User: Which surface of the acyl carrier protein from Lactococcus lactis subsp. cremoris does this antibody Fv cover?

Target: MAVFEKVQDIIVDELGKEKEEVTLETSFEELDADSLDLFQIINDIEDEFDVEVDTEADMKTVADLVKYVENNK

Starting Fv: VH: QITLKESGPTLVKPTQTLTLTCTVSGFSLTEYGVHWIRQPPGKALEWLGVITEYGRTRYNAAFMSRLTITKDNSKNQVVLTMNNMDPVDTATYYCARVEGLSMSFAYWGQGTLVTVSS VL: DIQMTQSPSSLSASVGDRVTITCKASQDIGSYLAWYQQKPGKAPKLLIYDATSRATGVPDRFSGSGYGTDFTFTISSLQPEDIATYFCQQFNITSFTFGQGTKLEIK

The predicted pose of the binder on its target:
């Protein structure tokens, strides 16, 4: 899955996590990502995929973010 | 009702350390970060830094050598410490909270004027 | 890192006038821009977030537009209570930066 793998790489790089910790079902709370961490991840994703992420979107899991990217790229 | 209130000394002498406390109500410091922002009289606002819900800090590079932000979640208090104060640091100091991922400051304290003078 | 250039620095207008204030970012910031109103002796009040969205309780005469680097704040019909300084604010992952402000007066 090209989008998921790129999103996973961004999250791993920003948070210093292992790839095995980041799955579609993983929540950002489980990753100990605070709101500033999440904003950094979103900014990197916007740059990578040339999309604009709605700041009012309720994104709790990696799948939420992947789905958003897939629907808006 | 979400509130933030700054407290601390209003007059400090040059070279002294400023300590300000932000007391919050209506939200948990474990769920939202708190920012410090200042405004010199008649000038633009300057962002100083933040302590996040997980206790991580980020500082404006211009101030990071002399700035520390800490918190006590159980007391609903965020503390700003700024070393080596100078008259140019005279400003109104605010604590503030953002709303959501917009990173816009929806909630501000009233501010406290700190004068740095001999 | 990112500079916000706000213009004009001051503006004098009559009640009922349309007022326009601009902010220009030194880099593309998408829609991550807010507008604030500040009256003397008071904390700033958030008016617009995400470039175009009005904060809760903000009257319809206040609006924002723009994307990328060029942003506009508009008061469609100036009211006496709108006398204040208005400024923009951006955030990227490295900094929060505020515009220098536009002092709005009634002539």
């Amino acid at each position: 899955m090209a989008v998921f793998e790129k999103v996973q790489d961004i999250i791993v790089d920003e948070l210093g996590k292992e790839k095995e910790e980041v799955t579609l079902e993983t929540s950002f709370e489980e990753l100990d990502a605070d709101s500033l961490d999440l904003f950094q991840i979103i900014n990197d994703i916007e740059d990578e995929f040339d999309v604009e992420v709605d700041t009012e979107a309720d994104m709790k899991t990696v799948a939420d973010l992947v789905k958003y990217v897939e629907n808006n790229k | 009702q979400i509130t933030l209130k700054e407290s601390g000394p209003t007059l400090v002498k040059p070279t002294q350390t400023l300590t300000l406390t932000c007391t919050v109500s209506g939200f948990s410091l474990t769920e939202y970060g708190v920012h410090w922002i200042r405004q010199p009289p008649g000038k633009a606002l300057e962002w100083l830094g933040v302590i996040t819900e997980y206790g991580r800090t980020r500082y404006n590079a211009a101030f990071m050598s002399r700035l520390t932000i800490t918190k006590d979640n159980s007391k609903n208090q965020v503390v700003l410490t700024m070393n080596n104060m100078d008259p140019v640091d005279t400003a109104t100091y605010y604590c503030a909270r953002v709303e959501g991922l917009s990173m816009s400051f929806a909630y501000w304290g009233q501010g406290t004027l700190v004068t740095v003078s001999s | 890192d990112i500079q916000m250039t706000q213009s004009p620095s001051s503006l004098s207008a009559s009640v009922g006038d349309r007022v326009t204030i601009t902010c220009k970012a030194s880099q593309d910031i998408g829609s991550y821009l807010a507008w604030y109103q500040q009256k003397p002796g008071k904390a700033p009040k958030l008016l617009i977030y995400d470039a175009t969205s009005r904060a809760t309780g903000v009257p319809d005469r206040f609006s924002g537009s723009g994307y990328g680097t060029d942003f506009t704040f508009t008061i469609s019909s100036l009211q006496p209570e709108d006398i204040a300084t208005y400024f923009c604010q951006q955030f990227n992952i490295t900094s929060f930066t505020f515009g220098q402000g536009t002092k709005l007066e009634i002539k």

Advisor: It covers a largely helical patch and the loops on either side, where the target's hydrophobic Leu36, Leu38 and Phe39 lie among acidic residues. VH CDR-H2 meets the target around Asp34, VH CDR-H3 lies over the hydrophobic middle, and VL reaches the target's Glu46, Glu52 and Glu56. Numbering is sequential along each chain. All structures and binding outcomes here are computed, not measured.

User: Is the VL G30K mutant a poorer binder than the starting design?

Advisor: No, it is predicted to be a better binder. VL Gly30, in CDR-L1, has no stable contact with the target. The lysine forms salt bridges with the target's Glu46 and Asp47 and hydrogen bonds to the side chain and backbone of its Asn43. A long, positive side chain appears to suit this acidic stretch of helix. The mutant becomes the incumbent, the best design so far and the base for further mutations.

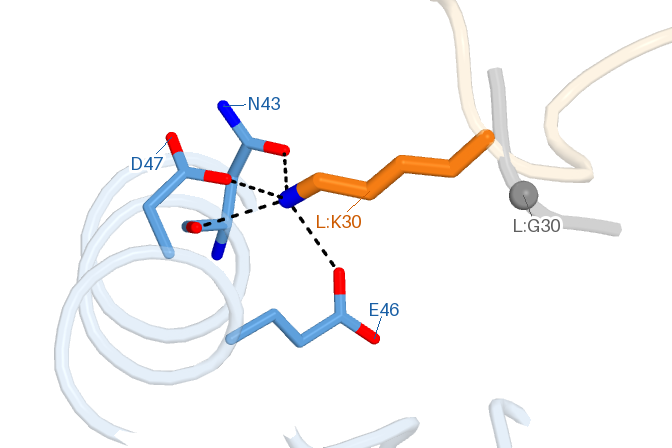
VL G30K is shown with the old residue in gray, the new side chain in orange and the target's Asn43, Glu46 and Asp47 in blue. These views use one predicted model apiece and draw its polar contacts as dashes; a bond that most other predictions lack is treated as absent in the text.

User: Does VH E53D/VL K30R make the Fv a weaker binder?

Advisor: Yes, far weaker in the prediction. In the incumbent, VH Glu53 of CDR-H2 rests against the target's Asp34 and hydrogen bonds to its Ser35, while VL Lys30 holds the acidic helix. The mutant cannot be placed reliably on the target, so its contacts are unknown. Both mutations preserve charge and alter geometry, but neither can be blamed alone. The incumbent stays.

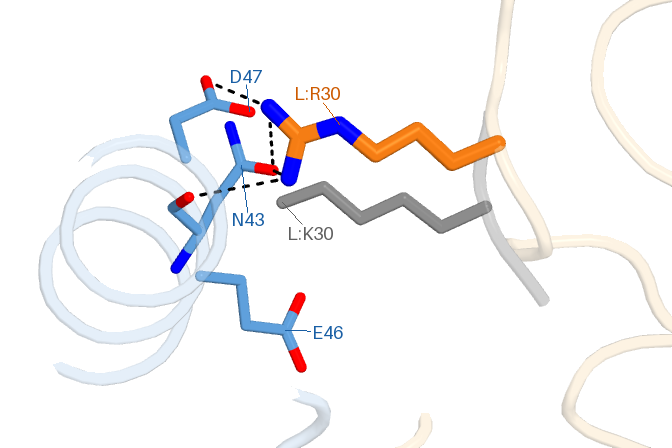
VL K30R is shown with the target's Asn43, Glu46 and Asp47.

User: If the VH E53Y mutant were made, would it lose grip on the target?

Advisor: Yes, its grip is expected to loosen greatly, so the mutation is dropped. VH Glu53 hydrogen bonds to both the backbone and side chain of the target's Ser35, which a bulky ring may be unable to do. That is only an inference, because this mutant also yields no trustworthy bound structure.

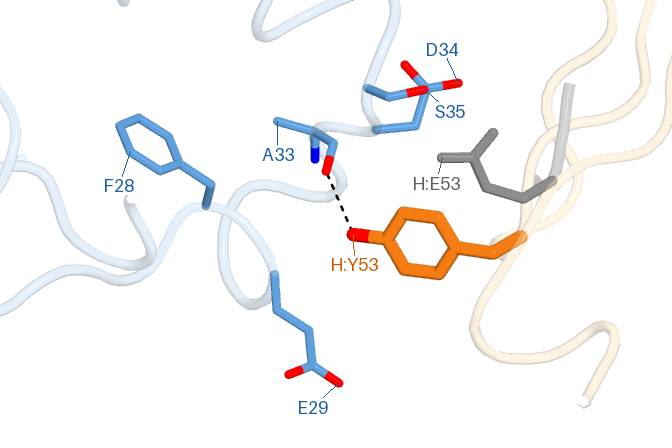
VH E53Y is shown with the target's Phe28, Glu29, Ala33, Asp34 and Ser35.

User: Does the VL K30Q/S31Y mutant bind more tightly than the incumbent?

Advisor: No, predicted binding is weaker. VL Gln30 keeps a hydrogen bond to the target's Asn43 but, being neutral, gives up the salt bridges to its Glu46 and Asp47. Next door in CDR-L1, VL Ser31 has no lasting contact in the incumbent, whereas the tyrosine hydrogen bonds to the target's Glu46 and leans on its Glu52. The lost charge pairing may outweigh those gains, though this mutant does not separate the two effects. Neither mutation is kept.

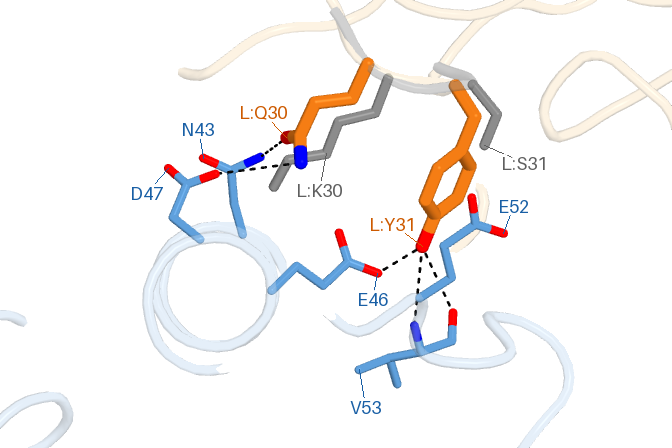
VL K30Q/S31Y is shown with the target's Asn43, Glu46, Asp47, Glu52 and Val53.

User: Is the VL I93G mutant a poorer binder than the incumbent?

Advisor: No, it is modelled as a better one. VL Ile93, in CDR-L3, sits against the target's Phe39 and Gln40, and glycine only grazes them. The contacts do not explain the gain. Removing a branched side chain might ease crowding or let the loop settle differently. VL I93G joins VL G30K in the incumbent.

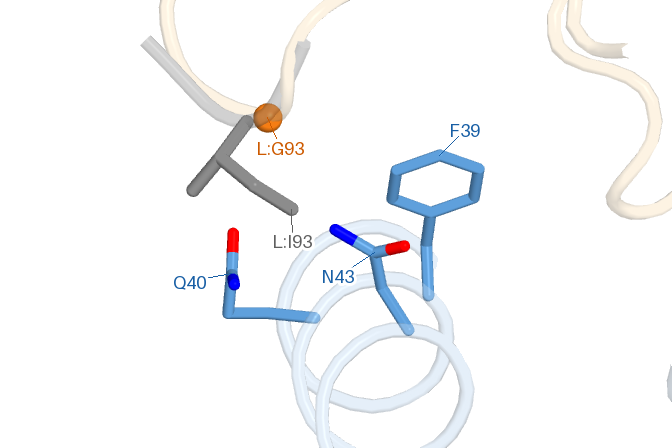
VL I93G is shown with the target's Phe39, Gln40 and Asn43.

User: Does VH S102I/VL S31K weaken binding?

Advisor: No, it is predicted to strengthen it. VH Ser102, in CDR-H3, only brushes the target's Thr55, while the larger isoleucine rests on its Glu56. VL Lys31 replaces an unengaged serine, forming a salt bridge with the target's Glu52 and a hydrogen bond to the backbone of its Val53. Nearby, VL Tyr32 gains packing against the target's Thr55 as VL Asp50 loses it. Added contact and charge pairing could each help, so the credit stays with the pair, and both enter the incumbent.

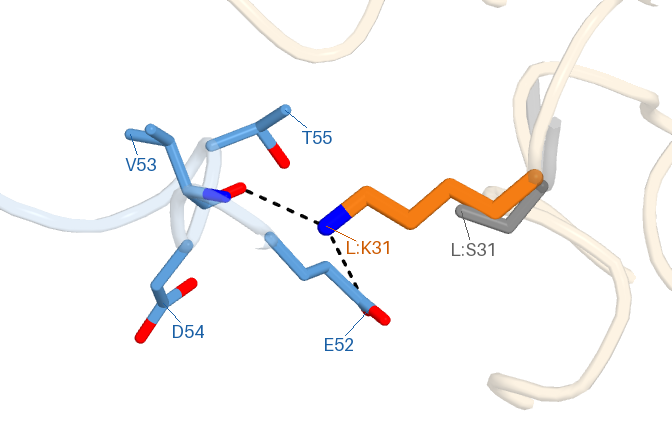
VL S31K is shown with the target's Glu52, Val53, Asp54 and Thr55.

User: Would the Fv lose grip with VL K30G?

Advisor: Yes, its computed grip loosens. Returning to glycine removes the salt bridges to the target's Glu46 and Asp47 and the hydrogen bonds to its Asn43. The neighboring VL Lys31 apparently cannot compensate, so VL Lys30 stays.

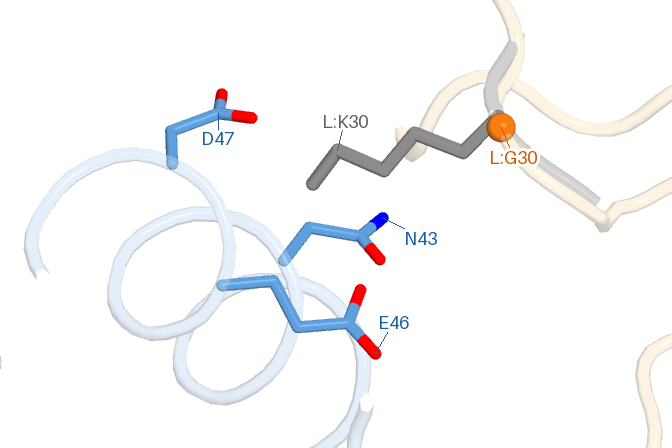
VL K30G is shown with the target's Asn43, Glu46 and Asp47.

User: Does VH E53Y, made on the current incumbent, give tighter binding?

Advisor: No, modelled binding is weaker, and the incumbent stands. This time there is a bound structure to read. The tyrosine still lies against the target's Asp34 and hydrogen bonds to the backbone of its Ala33, but the glutamate's bonds to the target's Ser35 are gone. VH Thr52 also loses contact with the target's Leu36. The new bond seems a poor exchange for these.

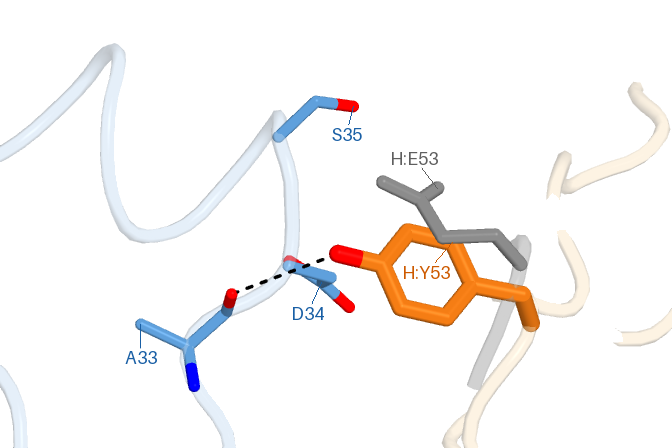
VH E53Y is shown with the target's Ala33, Asp34 and Ser35.

User: Is the VL K30N mutant a poorer binder than the incumbent?

Advisor: Yes, it is predicted to be poorer. Asparagine only skims the target's Glu46 and Asp47 and loses the lysine's hydrogen bonds to the target's Asn43. Together with the glycine and glutamine mutants, this suggests that the position needs reach and positive charge, beyond simple polarity. The lysine is retained.

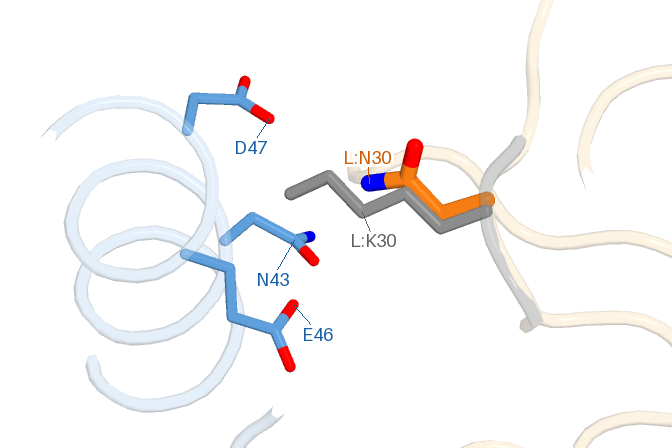
VL K30N is shown with the target's Asn43, Glu46 and Asp47.

User: Does VH E53D alone make the Fv a weaker binder?

Advisor: Yes, weaker by prediction. Aspartate has the same charge as glutamate but is one methylene shorter, and it makes only glancing contact with the target's Asp34 and Ser35, without the hydrogen bonds. VH Tyr54 also slips off the target's Ala33. The carboxylate probably needs the full length of glutamate to reach the serine, and the incumbent is unchanged.

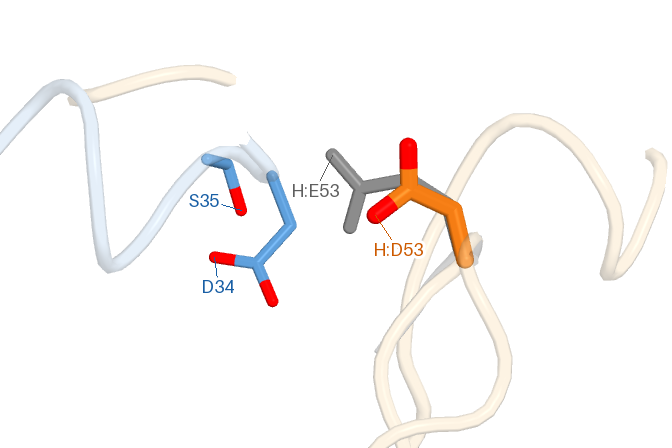
VH E53D is shown with the target's Asp34 and Ser35.

User: If the VL K31S mutant were made, would its grip slacken?

Advisor: Yes, it is expected to. Serine gives up the salt bridge to the target's Glu52 and the bond to its Val53 backbone, and VL Tyr32 loses its contact with the target's Thr55. Since VH Ile102 is still present, this isolates a contribution from VL Lys31, which is kept. Whether the isoleucine helps in its own right is not settled by this comparison.

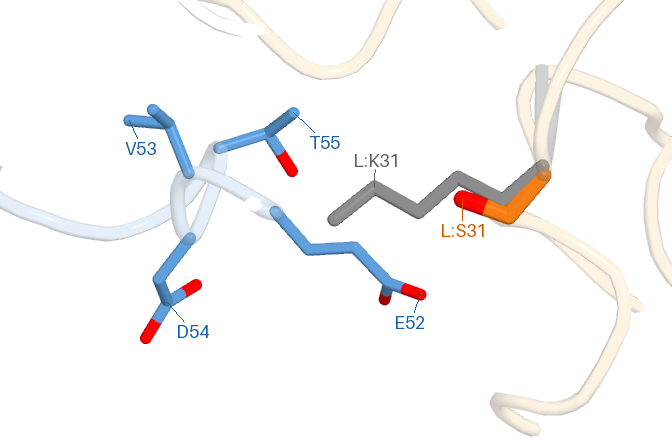
VL K31S is shown with the target's Glu52, Val53, Asp54 and Thr55.

User: Does the VH L101I mutant bind more tightly than the incumbent?

Advisor: No, predicted binding is essentially unchanged. VH Leu101, in CDR-H3, nestles among the target's Ser35, Leu38, Phe39 and Thr55. Isoleucine keeps these contacts except for the phenylalanine. The site seems to tolerate different branching in a hydrophobic side chain of the same size. With no clear gain, leucine stays.

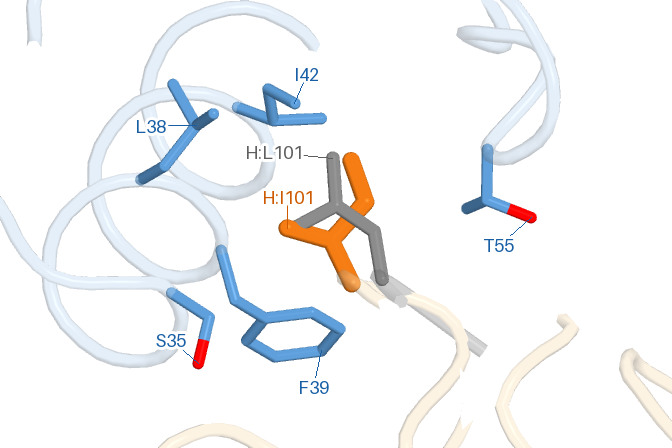
VH L101I is shown with the target's Ser35, Leu38, Phe39, Ile42 and Thr55.

User: Is the VH T52Y mutant a poorer binder?

Advisor: Yes, it is computed to be poorer and is set aside. VH Thr52, in CDR-H2, touches the target's Asp34 and Leu36 and hydrogen bonds to that aspartate. Tyrosine touches both but loses the bond, and its bulk seems to disturb the loop. VH Glu53 trades its packing on the target's Asp34 for a close approach of like charges, VH Tyr54 leaves the target's Ala33, and VH Arg56 loses its bond to the target's Asp32 backbone. New contact between VH Arg56 and the target's Leu36, and a backbone hydrogen bond from VL Gly93 to its Gln40, apparently do not make up the difference.

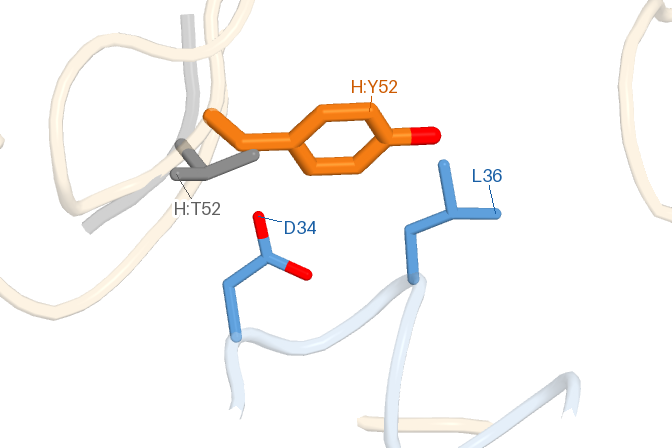
VH T52Y is shown with the target's Asp34 and Leu36.

User: Does VL D50A make binding weaker?

Advisor: Yes, weaker in the model. VL Asp50, in CDR-L2, hydrogen bonds to the target's Thr55, while alanine has no polar side chain and makes no persistent contact. VH Ile102 also loses touch with the target's Glu56, and VH Met103 with its Ser35. An acidic residue can seemingly be useful against an acidic target when it faces a hydrogen bond donor. The aspartate remains.

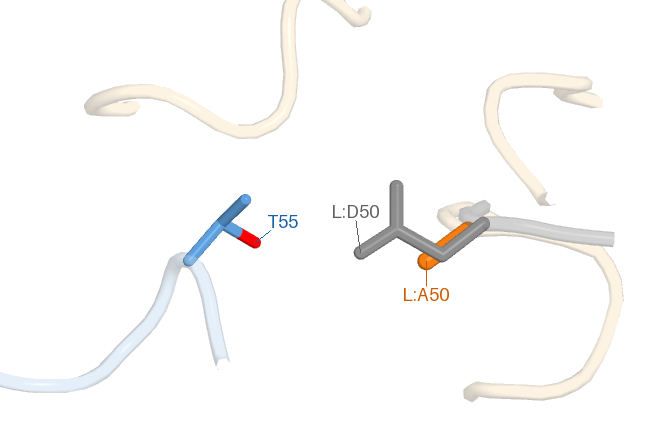
VL D50A is shown with the target's Thr55.

User: Would the VH T52N mutant lose grip on the target?

Advisor: Yes, its predicted grip loosens, so threonine stays. Asparagine preserves the hydrogen bond to the target's Asp34 but loses contact with its Leu36. VH Glu53 also loses its bonds to the target's Ser35, and VH Tyr54 its contact with the target's Ala33. Considering the tyrosine mutant too, threonine probably works by combining a hydrogen bond with a compact shape that leaves its neighbors in place.

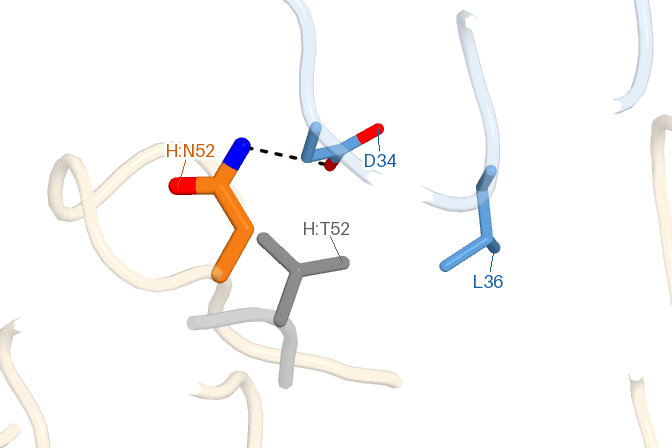
VH T52N is shown with the target's Asp34 and Leu36.

User: Which design is best overall?

Advisor: It is the incumbent carrying VH S102I and VL G30K/S31K/I93G. It is predicted to bind far better than the starting Fv, and its interface is modelled with confidence.

Its sequence: VH: QITLKESGPTLVKPTQTLTLTCTVSGFSLTEYGVHWIRQPPGKALEWLGVITEYGRTRYNAAFMSRLTITKDNSKNQVVLTMNNMDPVDTATYYCARVEGLIMSFAYWGQGTLVTVSS VL: DIQMTQSPSSLSASVGDRVTITCKASQDIKKYLAWYQQKPGKAPKLLIYDATSRATGVPDRFSGSGYGTDFTFTISSLQPEDIATYFCQQFNGTSFTFGQGTKLEIK

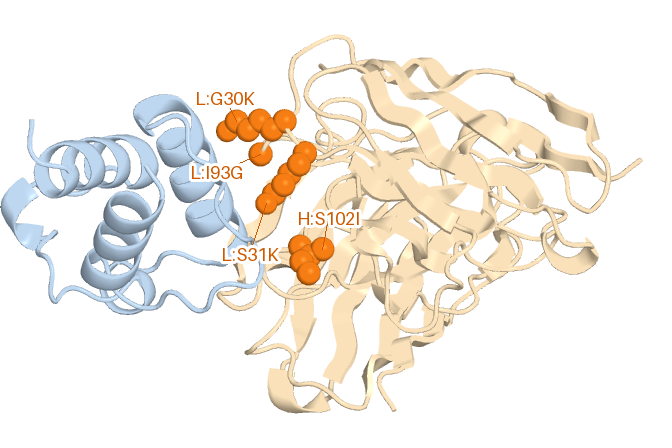
The whole final complex is shown with the target in pale blue, the Fv in pale orange and the side chains that differ from the start as orange spheres.

User: What does this target want from a binder?

Advisor: The predictions favor lysines facing its acidic edge, with VL Lys30 at the target's Asn43, Glu46 and Asp47, and VL Lys31 at its Glu52. Around the target's Asp34 and Ser35, they favor a precise polar fit from compact VH Thr52 and full-length VH Glu53. They also favor VL Asp50 as a partner for the target's Thr55, and glycine over isoleucine at VL position 93.

The hydrophobic middle accepts leucine or isoleucine at VH position 101. In the model, VH Met103, VL Tyr32 and VL Phe91 also cover the target's Phe39, and VH Arg56 and Arg58 pair with its Asp37, though no mutant tests these positions.

The predictions argue against neutral replacements for the lysines, tyrosine or asparagine at VH position 52, tyrosine or aspartate at VH position 53, and alanine at VL position 50. Keeping the charge appears insufficient if the side chain no longer reaches its partner.